The target is a STAS domain-containing protein from Dactylosporangium.

Target sequence: MTAERAPQEPATPTAASPAGHVEVLVTERLDVASVRRCQAMLAHALSRHPARLIVDLSRCSGIDATGIGVLLDAHRALWRQGSRLTLRAVPPEVWRMFVLARVDHVFDVVAQESAAAVPPQAG

Starting minibinder sequence: QIPPELFAGLSREMFRRFLDFYYDALSEPEPSEETRREIEFLGAAVDYMAEQKPEEYAEEIRRAREAARAAA

Folding the sequences together gives this model.
């Protein structure tokens, strides 16, 4: 059962076709040094007109205002197409920057996919 | 208040993108809370560039501030 409550439009909780969603893994900082690579990667994903774009940040080591701009650009582009950007596995360092920039409620954020498995709980 | 140091290193190319986003967001007649947060972030970028590079972006800053006033 999908717990996500998006728009009022009929939502299909079934798995989308590969053309229905696209996943992108960020493996470096999202900042001024990586901005061109990250923009190119996201532009390619957006050109496929996905119903949902998932950006996995589990390996993203940090972000600055330029990186937030890259994500905001993708967010607004998808919004115009009637689609949603989802950020997955946002690390604490990146989350802290979202809070400082006061954009912590702008992006849809979900837990890491491997967290759906039963992770070891070593208290 | 958004710390201005967050915008250190903001490139000319990205600032021009920010201005496009700003105008688009300001043009929304009934902005959502999400859009209001975006406007706050983008306005802070304009203020940062006005402080750090006032002559280089003078016309862009003036236009952005006029648009924000008109939208208010």
């Amino acid at each position: 059962m999908t717990a996500e409550r998006a728009p009022q439009e009929p939502a299909t909780p079934t798995a989308a076709s590969p053309a229905g969603h696209v996943e992108v893994l960020v493996t470096e900082r999202l900042d001024v040094a990586s901005v061109r690579r990250c923009q190119a990667m996201l532009a390619h994903a957006l050109s496929r007109h996905p119903a949902r774009l998932i950006v996995d940040l589990s390996r993203c080591s940090g972000i600055d205002a330029t990186g937030i701009g890259v994500l905001l650009d993708a967010h607004r582009a998808l919004w115009r197409q009637g689609s949603r950007l989802t950020l997955r596995a946002v690390p604490p360092e990146v989350w802290r920057m979202f809070v400082l920039a006061r954009v912590d409620h702008v992006f849809d954020v979900v837990a890491q996919e491997s967290a759906a498995a039963v992770p070891p709980q070593a208290g | 208040q958004i710390p201005p140091e967050l915008f250190a290193g903001l490139s000319r190319e990205m600032f021009r993108r920010f201005l496009d986003f700003y105008y688009d967001a300001l043009s929304e007649p009934e902005p959502s809370e999400e859009t209001r947060r975006e406007i706050e972030f983008l306005g802070a970028a304009v203020d940062y560039m006005a402080e750090q590079k006032p002559e280089e972006y003078a016309e862009e800053i003036r236009r952005a501030r006029e648009a924000a006033r008109a939208a208010a």

All structures and outcomes here are computed, not measured, and real binding may differ.

Would one anticipate weaker predicted binding after changing the starting binder's E to D at position 40 and F to W at position 41?

Result: Yes, far weaker binding is predicted. In the binder's second helix, E40 forms a salt bridge with target R102, and F41 nestles among target A65, I68, L72, A101 and V103. The variant cannot be placed reliably; tryptophan may be too bulky, or aspartate too short. The starting design remains the template, the best so far, on which each step builds.

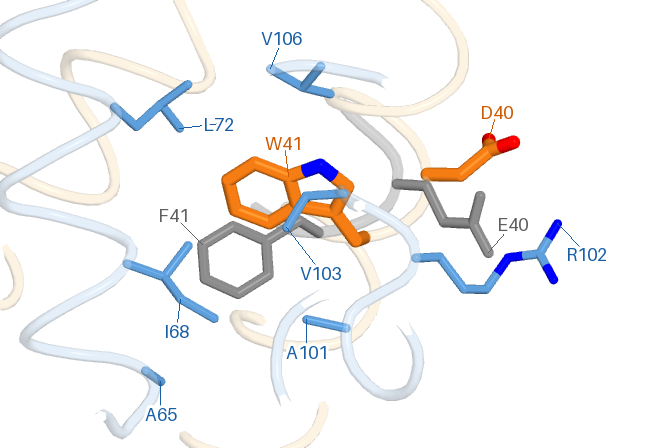
Changes at binder positions 40 (E to D) and 41 (F to W), overlaid on the earlier pose near target I68, L72 and R102, with old side chains gray, new ones orange and target residues blue. The close-ups each come from a single predicted structure, whose polar contacts are dashed; the text goes by what most predictions agree on, which may be fewer bonds.

Would I to V at position 2, L to H at position 6 and E to D at position 13 be expected to mature affinity?

Result: No, predicted affinity erodes sharply. The binder's opening loop rests I2 and L6 on target A101, while E13 in its first helix pairs with target R36. No dependable pose emerges, perhaps because the loop's hydrophobic grip weakens. The template stays.

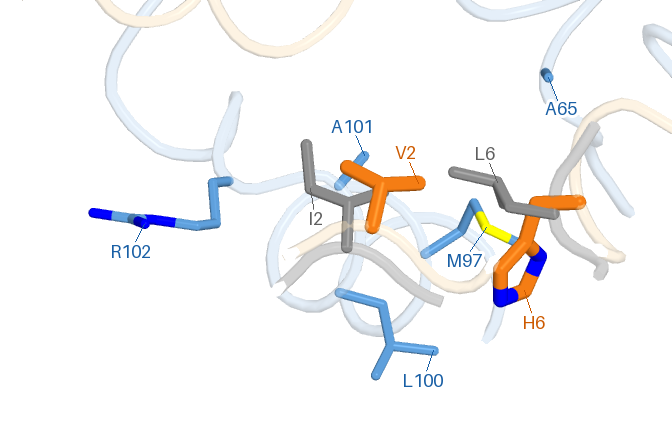
I to V at position 2 and L to H at position 6, near target M97, A101 and R102.

Is predicted binding preserved with R to N at position 17, D to Q at position 24 and E to A at position 40?

Result: No, it is reduced. The binder's helices give up salt bridges from R17 to target D73, D24 to target R76 and R80, and E40 to target R102. The neutral replacements make faint contact at most, suggesting that these charge pairs help collectively. The changes are dropped.

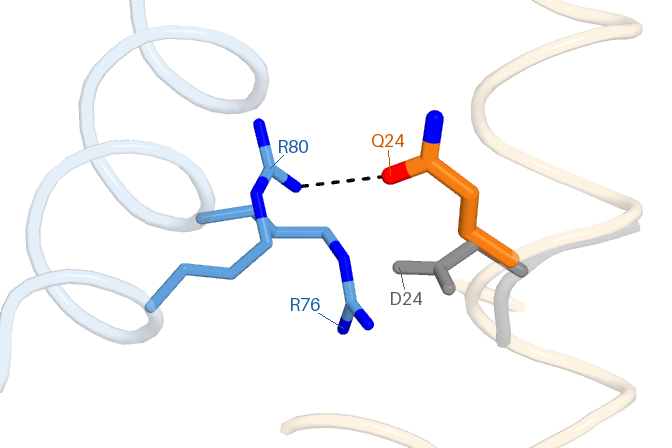
D to Q at position 24, beside target R76 and R80.

Would a variant with E to L at position 28 and F to R at position 41 be expected to bind less well than the template?

Result: Yes, much weaker binding is expected. Binder E28, in the loop between the helices, can no longer pair with target R76, and position 41 brings a charge to a hydrophobic patch. Either could explain why no trustworthy pose is found. The template is unchanged.

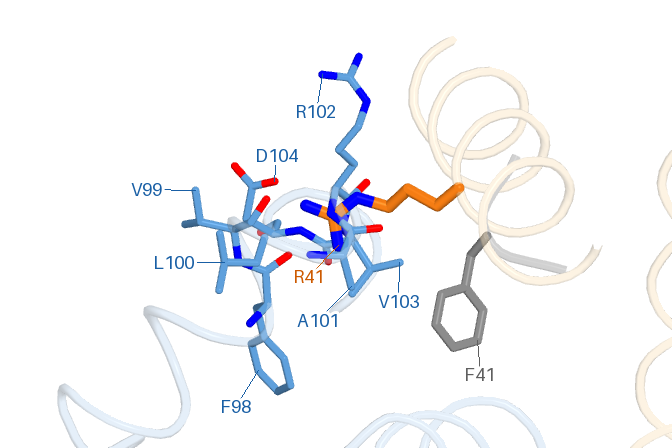
F to R at position 41, overlaid on the earlier pose near target A101, R102 and V103.

Would M to H at position 14, F to L at position 21 and A to L at position 25 be considered affinity-maturing in the prediction?

Result: Yes, predicted affinity improves. Along the binder's first helix, H14 keeps methionine's contact with target T66, leaves G69 and adds a hydrogen bond to Q39. Binder L21 moves from target D73 to L72 and R76, and binder L25 lies against R76, which alanine only grazed. Binder E38 loses its salt bridge to that arginine, but the added bond and nonpolar packing plausibly compensate. All three changes enter the template.

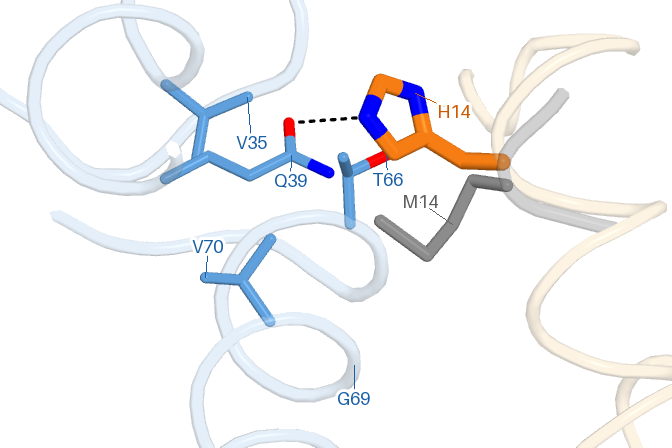
M to H at position 14, near target Q39, T66 and G69.

Does modelled binding hold up with G to S at position 9 and S to D at position 11?

Result: No, it is greatly reduced. Both binder loop positions lose their faint contact with target V32, the pose shifts, and binder H14 loses its bond to target Q39. The loop may depend on glycine's flexibility. Neither change is kept.

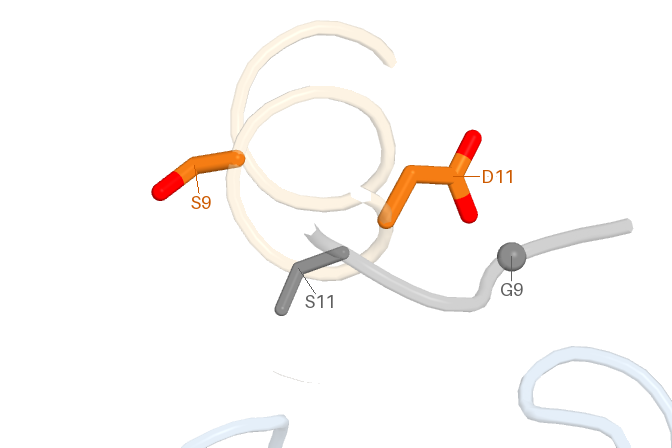
G to S at position 9 and S to D at position 11, with the old binder overlaid on the new pose and no target residue close enough to draw.

Would one anticipate poorer modelled binding from I to N at position 2, G to M at position 9 and E to L at position 34?

Result: Yes, far poorer binding is predicted. Polar N2 abandons isoleucine's packing on target A101 and R102, while binder M9 merely brushes target D64 and T66. In the second helix, L34 only skims target V106, where glutamate packed. Binder H14 also loses its bond to target Q39. The template stands.

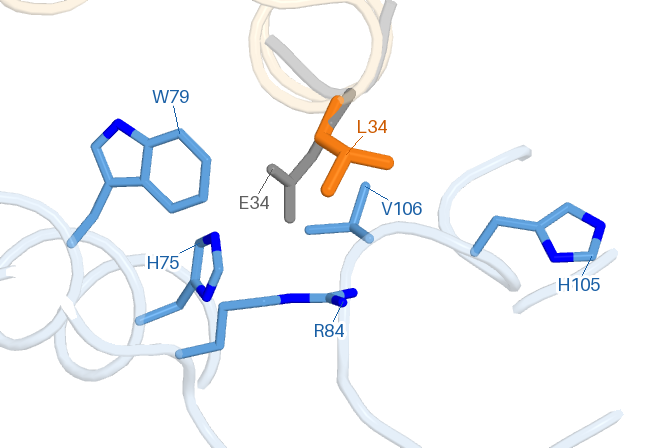
E to L at position 34, near target R84, H105 and V106.

Would R to Y at position 17 and E to A at position 34 be expected to mature affinity?

Result: No, predicted affinity falls steeply. Binder Y17 spreads over target Q39, G69, V70 and D73, replacing the salt bridge to D73 with a hydrogen bond. Binder A34 still touches target V106, but H14 loses its bond to target Q39. The broader contact may not repay the lost charge pair. Both changes are discarded.

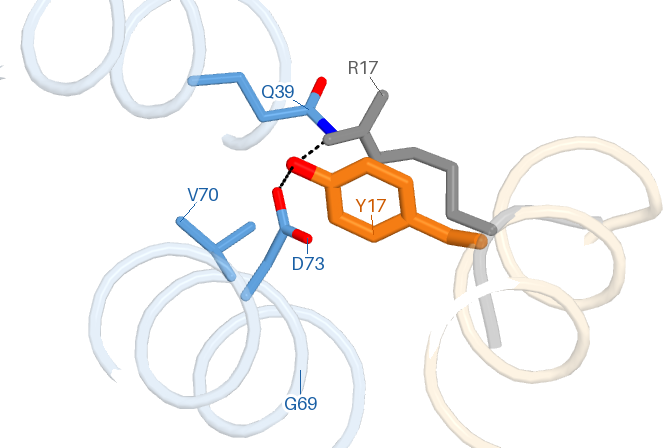
R to Y at position 17, beside target Q39, G69, V70 and D73.

Is predicted binding preserved with F to L at position 18 and E to R at position 40?

Result: No, it is much reduced. Binder F18 covers target G69, where the absence of a side chain leaves room for a ring; L18 meets target L72 instead. Binder R40 loses the salt bridge to target R102 and probably repels it. The template stays.

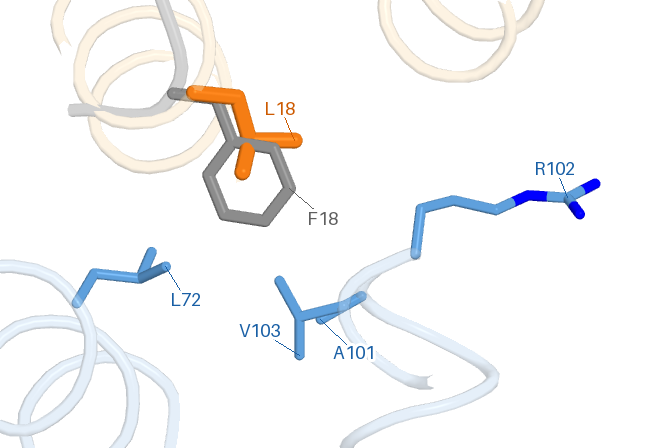
F to L at position 18, near target L72 and A101, with the old binder overlaid on the new pose.

Would one anticipate weaker predicted binding with F to Y at position 18, E to V at position 34 and R to H at position 37?

Result: Yes, far weaker binding is expected. Binder Y18 adds a hydrogen bond to the backbone of target A65, and V34 adds contact with target W79. However, H37 in the second helix forfeits arginine's bond to the target R102 backbone and its salt bridge to D104. Binder H14, L21 and D24 also lose contacts, so the losses seem to outweigh the gains. Nothing carries forward.

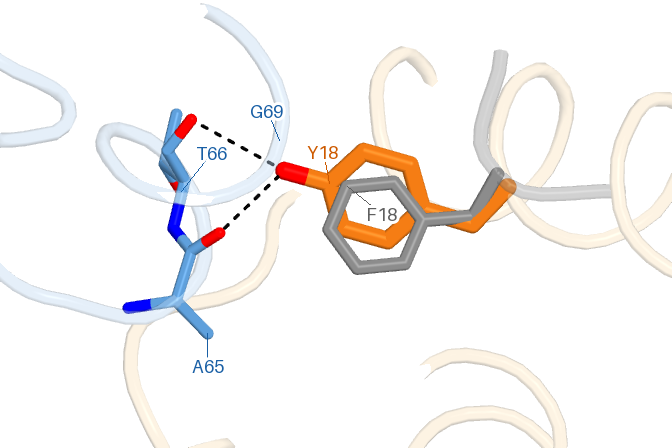
F to Y at position 18, beside target A65, T66 and G69.

Would P to E at position 3 and E to D at position 28 count as affinity-maturing in the prediction?

Result: No, predicted affinity erodes badly. Binder position 3 stops packing on target L100. Binder D28 keeps its charge but loses the salt bridge to target R76, presumably for lack of reach, and H14 loses its bond to target Q39. The template is retained.

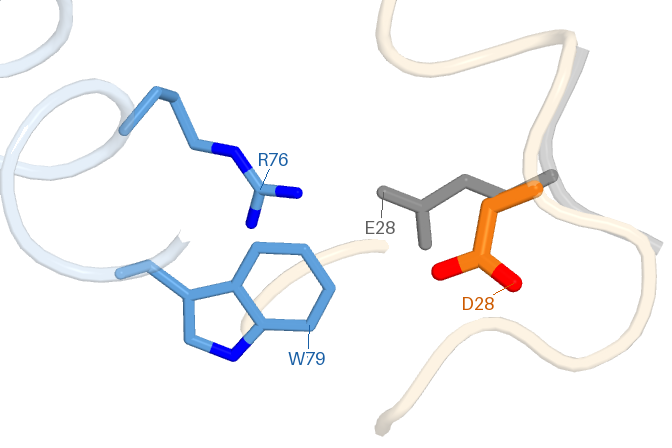
E to D at position 28, near target R76 and W79.

Does modelled binding survive S to A at position 11, E to G at position 28 and R to E at position 37?

Result: It is reduced. Binder A11 makes no lasting contact, and G28 gives up the salt bridge to target R76, although binder E38 regains one. Binder E37 hydrogen-bonds to target H105 but faces D104 with a like charge, a likely cost. These changes are set aside.

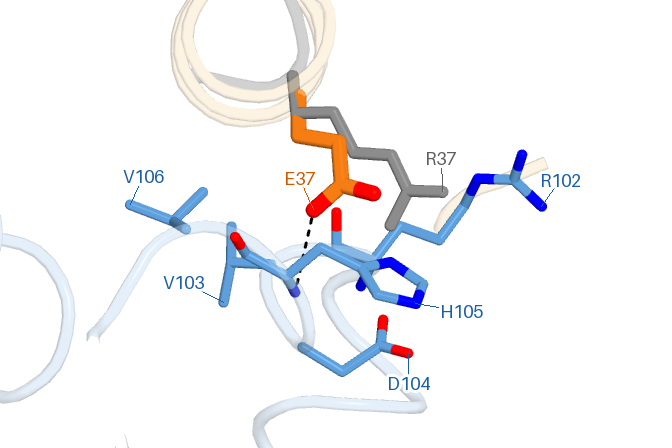
R to E at position 37, near target R102, D104 and H105.

Would a variant with I to Y at position 2 and R to W at position 37 be expected to bind less well?

Result: Yes, much weaker binding is predicted. Binder Y2 still lies on target A101 and R102. Binder W37 leans on R102 without arginine's backbone bond or its salt bridge to target D104, and binder E40 loses R102 altogether. Bulky rings may disrupt this polar network. The template stays.

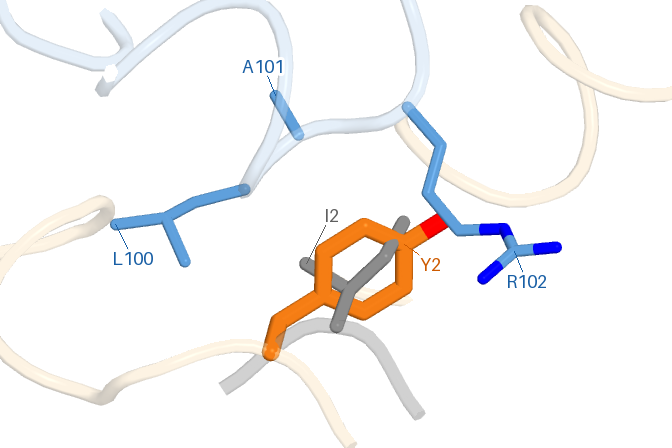
I to Y at position 2, beside target L100, A101 and R102.

Would D to H at position 24 and E to R at position 38 be expected to mature affinity?

Result: No, predicted affinity drops sharply. In the template, binder D24 pairs with target R80, and E38 in the second helix rests on target L72 and V106. The variant has no reliable pose, possibly because it removes two acids and adds a positive charge near target R76. It is discarded.

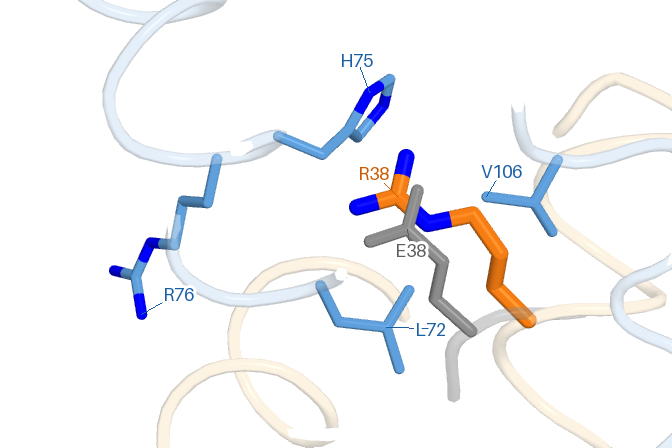
E to R at position 38, near target L72, H75, R76 and V106.

Is predicted binding preserved with H to Y at position 14, D to E at position 24 and E to Q at position 38?

Result: No, it is reduced. Binder Y14 keeps the bond to target Q39 and adds V35, binder E24 pairs with both target R76 and R80, and binder Q38 retains target L72 and V106. These contacts do not explain the decline. The template holds.

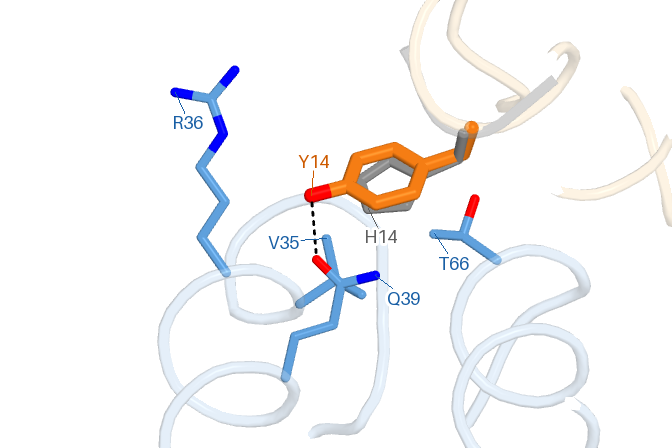
H to Y at position 14, near target V35, Q39 and T66.

Would one anticipate weaker predicted binding from Y to H at position 23 and E to M at position 38?

Result: No; better binding is predicted. Position 23, in the binder's first helix, has no lasting target contact either way. Binder M38 packs on target H75 as well as L72 and V106, and binder L21 gains target D73. A flexible nonpolar chain plausibly suits this spot better than glutamate, though H23 could contribute indirectly. Both changes join the template.

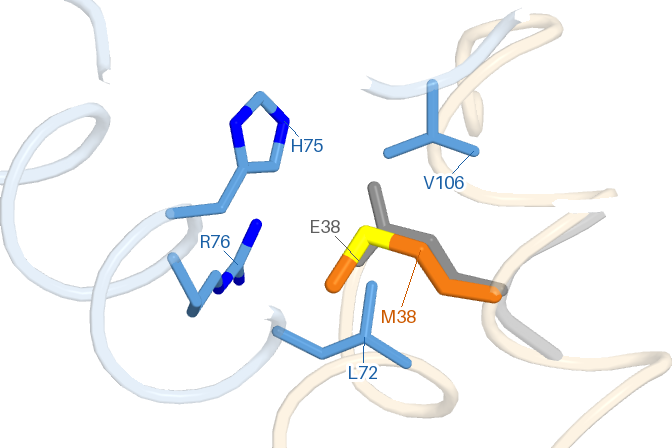
E to M at position 38, near target L72, H75 and V106.

Would F to L at position 18, D to A at position 24 and E to Y at position 28 be considered affinity-maturing in the prediction?

Result: No, predicted affinity erodes heavily. The binder gives up the ring over target G69 and two acids that pair with target R76, one also reaching R80. No credible pose is found, and the causes cannot be separated. The template stays.

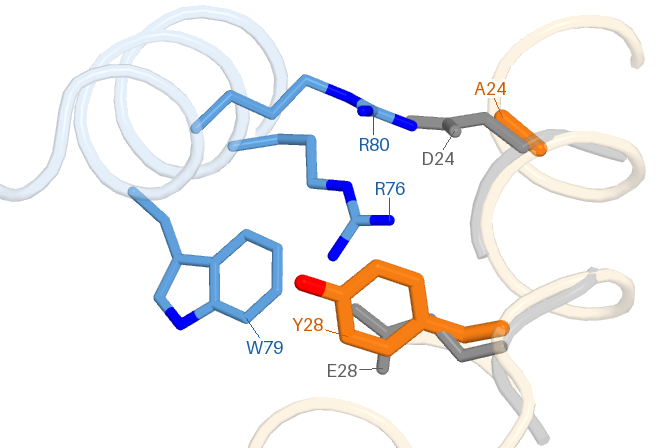
D to A at position 24 and E to Y at position 28, overlaid on the earlier pose near target R76, W79 and R80.

Is modelled binding preserved with F to Y at position 7 and L to R at position 21?

Result: No, it is greatly reduced. Binder Y7, in the opening loop, still touches target A65. Binder R21 gains a salt bridge to target D73 but loses leucine's packing on L72 and R76, probably a poor trade. Neither change is kept.

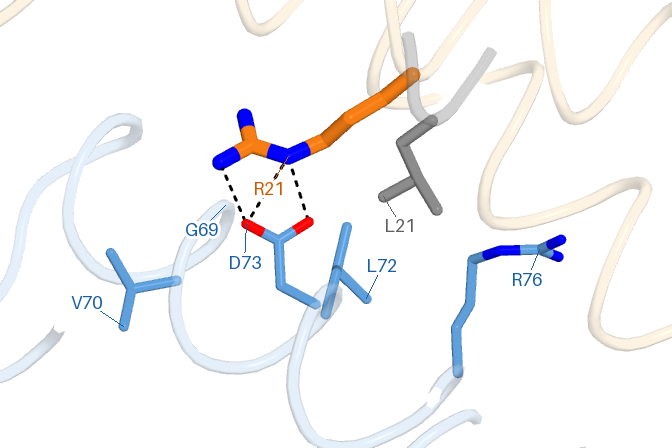
L to R at position 21, near target L72, D73 and R76.

The best design overall carries H14, L21, H23, L25 and M38. It has a confidently modelled interface and is predicted to bind far better than the start.

Final sequence: QIPPELFAGLSREHFRRFLDLYHDLLSEPEPSEETRRMIEFLGAAVDYMAEQKPEEYAEEIRRAREAARAAA

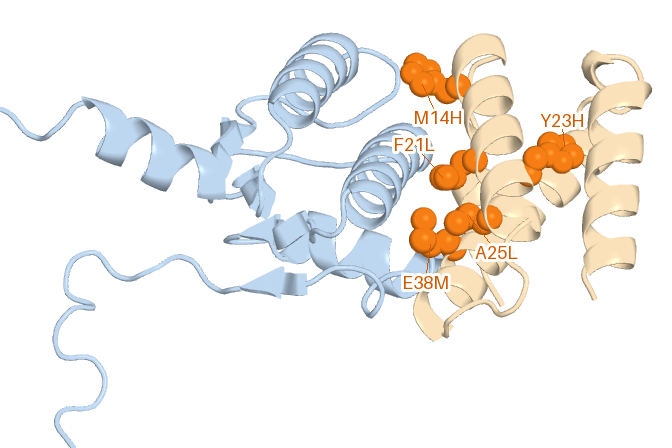
The final complex, with the target pale blue, the binder pale orange and side chains that differ from the start as orange spheres.

Every step combines changes, so single-position preferences are inferences. The predictions favor a nonpolar core: binder F41 against target A65, I68, L72, A101 and V103, F18 over target G69, L21 and L25 along target R76, and M38 by target L72, H75 and V106. They also favor a hydrophobic opening loop, with binder I2, P3, L6 and F7 covering target M97, L100, A101 and A65.

Around this core, they favor matched polar partners: binder H14 for target Q39, R17 for target D73, acids at 24 and 28 for target R76 and R80, and R37 and E40 for target R102. They disfavor positive charge at binder positions 21, 38, 40 and 41, extra bulk at 41, shorter acids at 28 and 40, and replacing G9.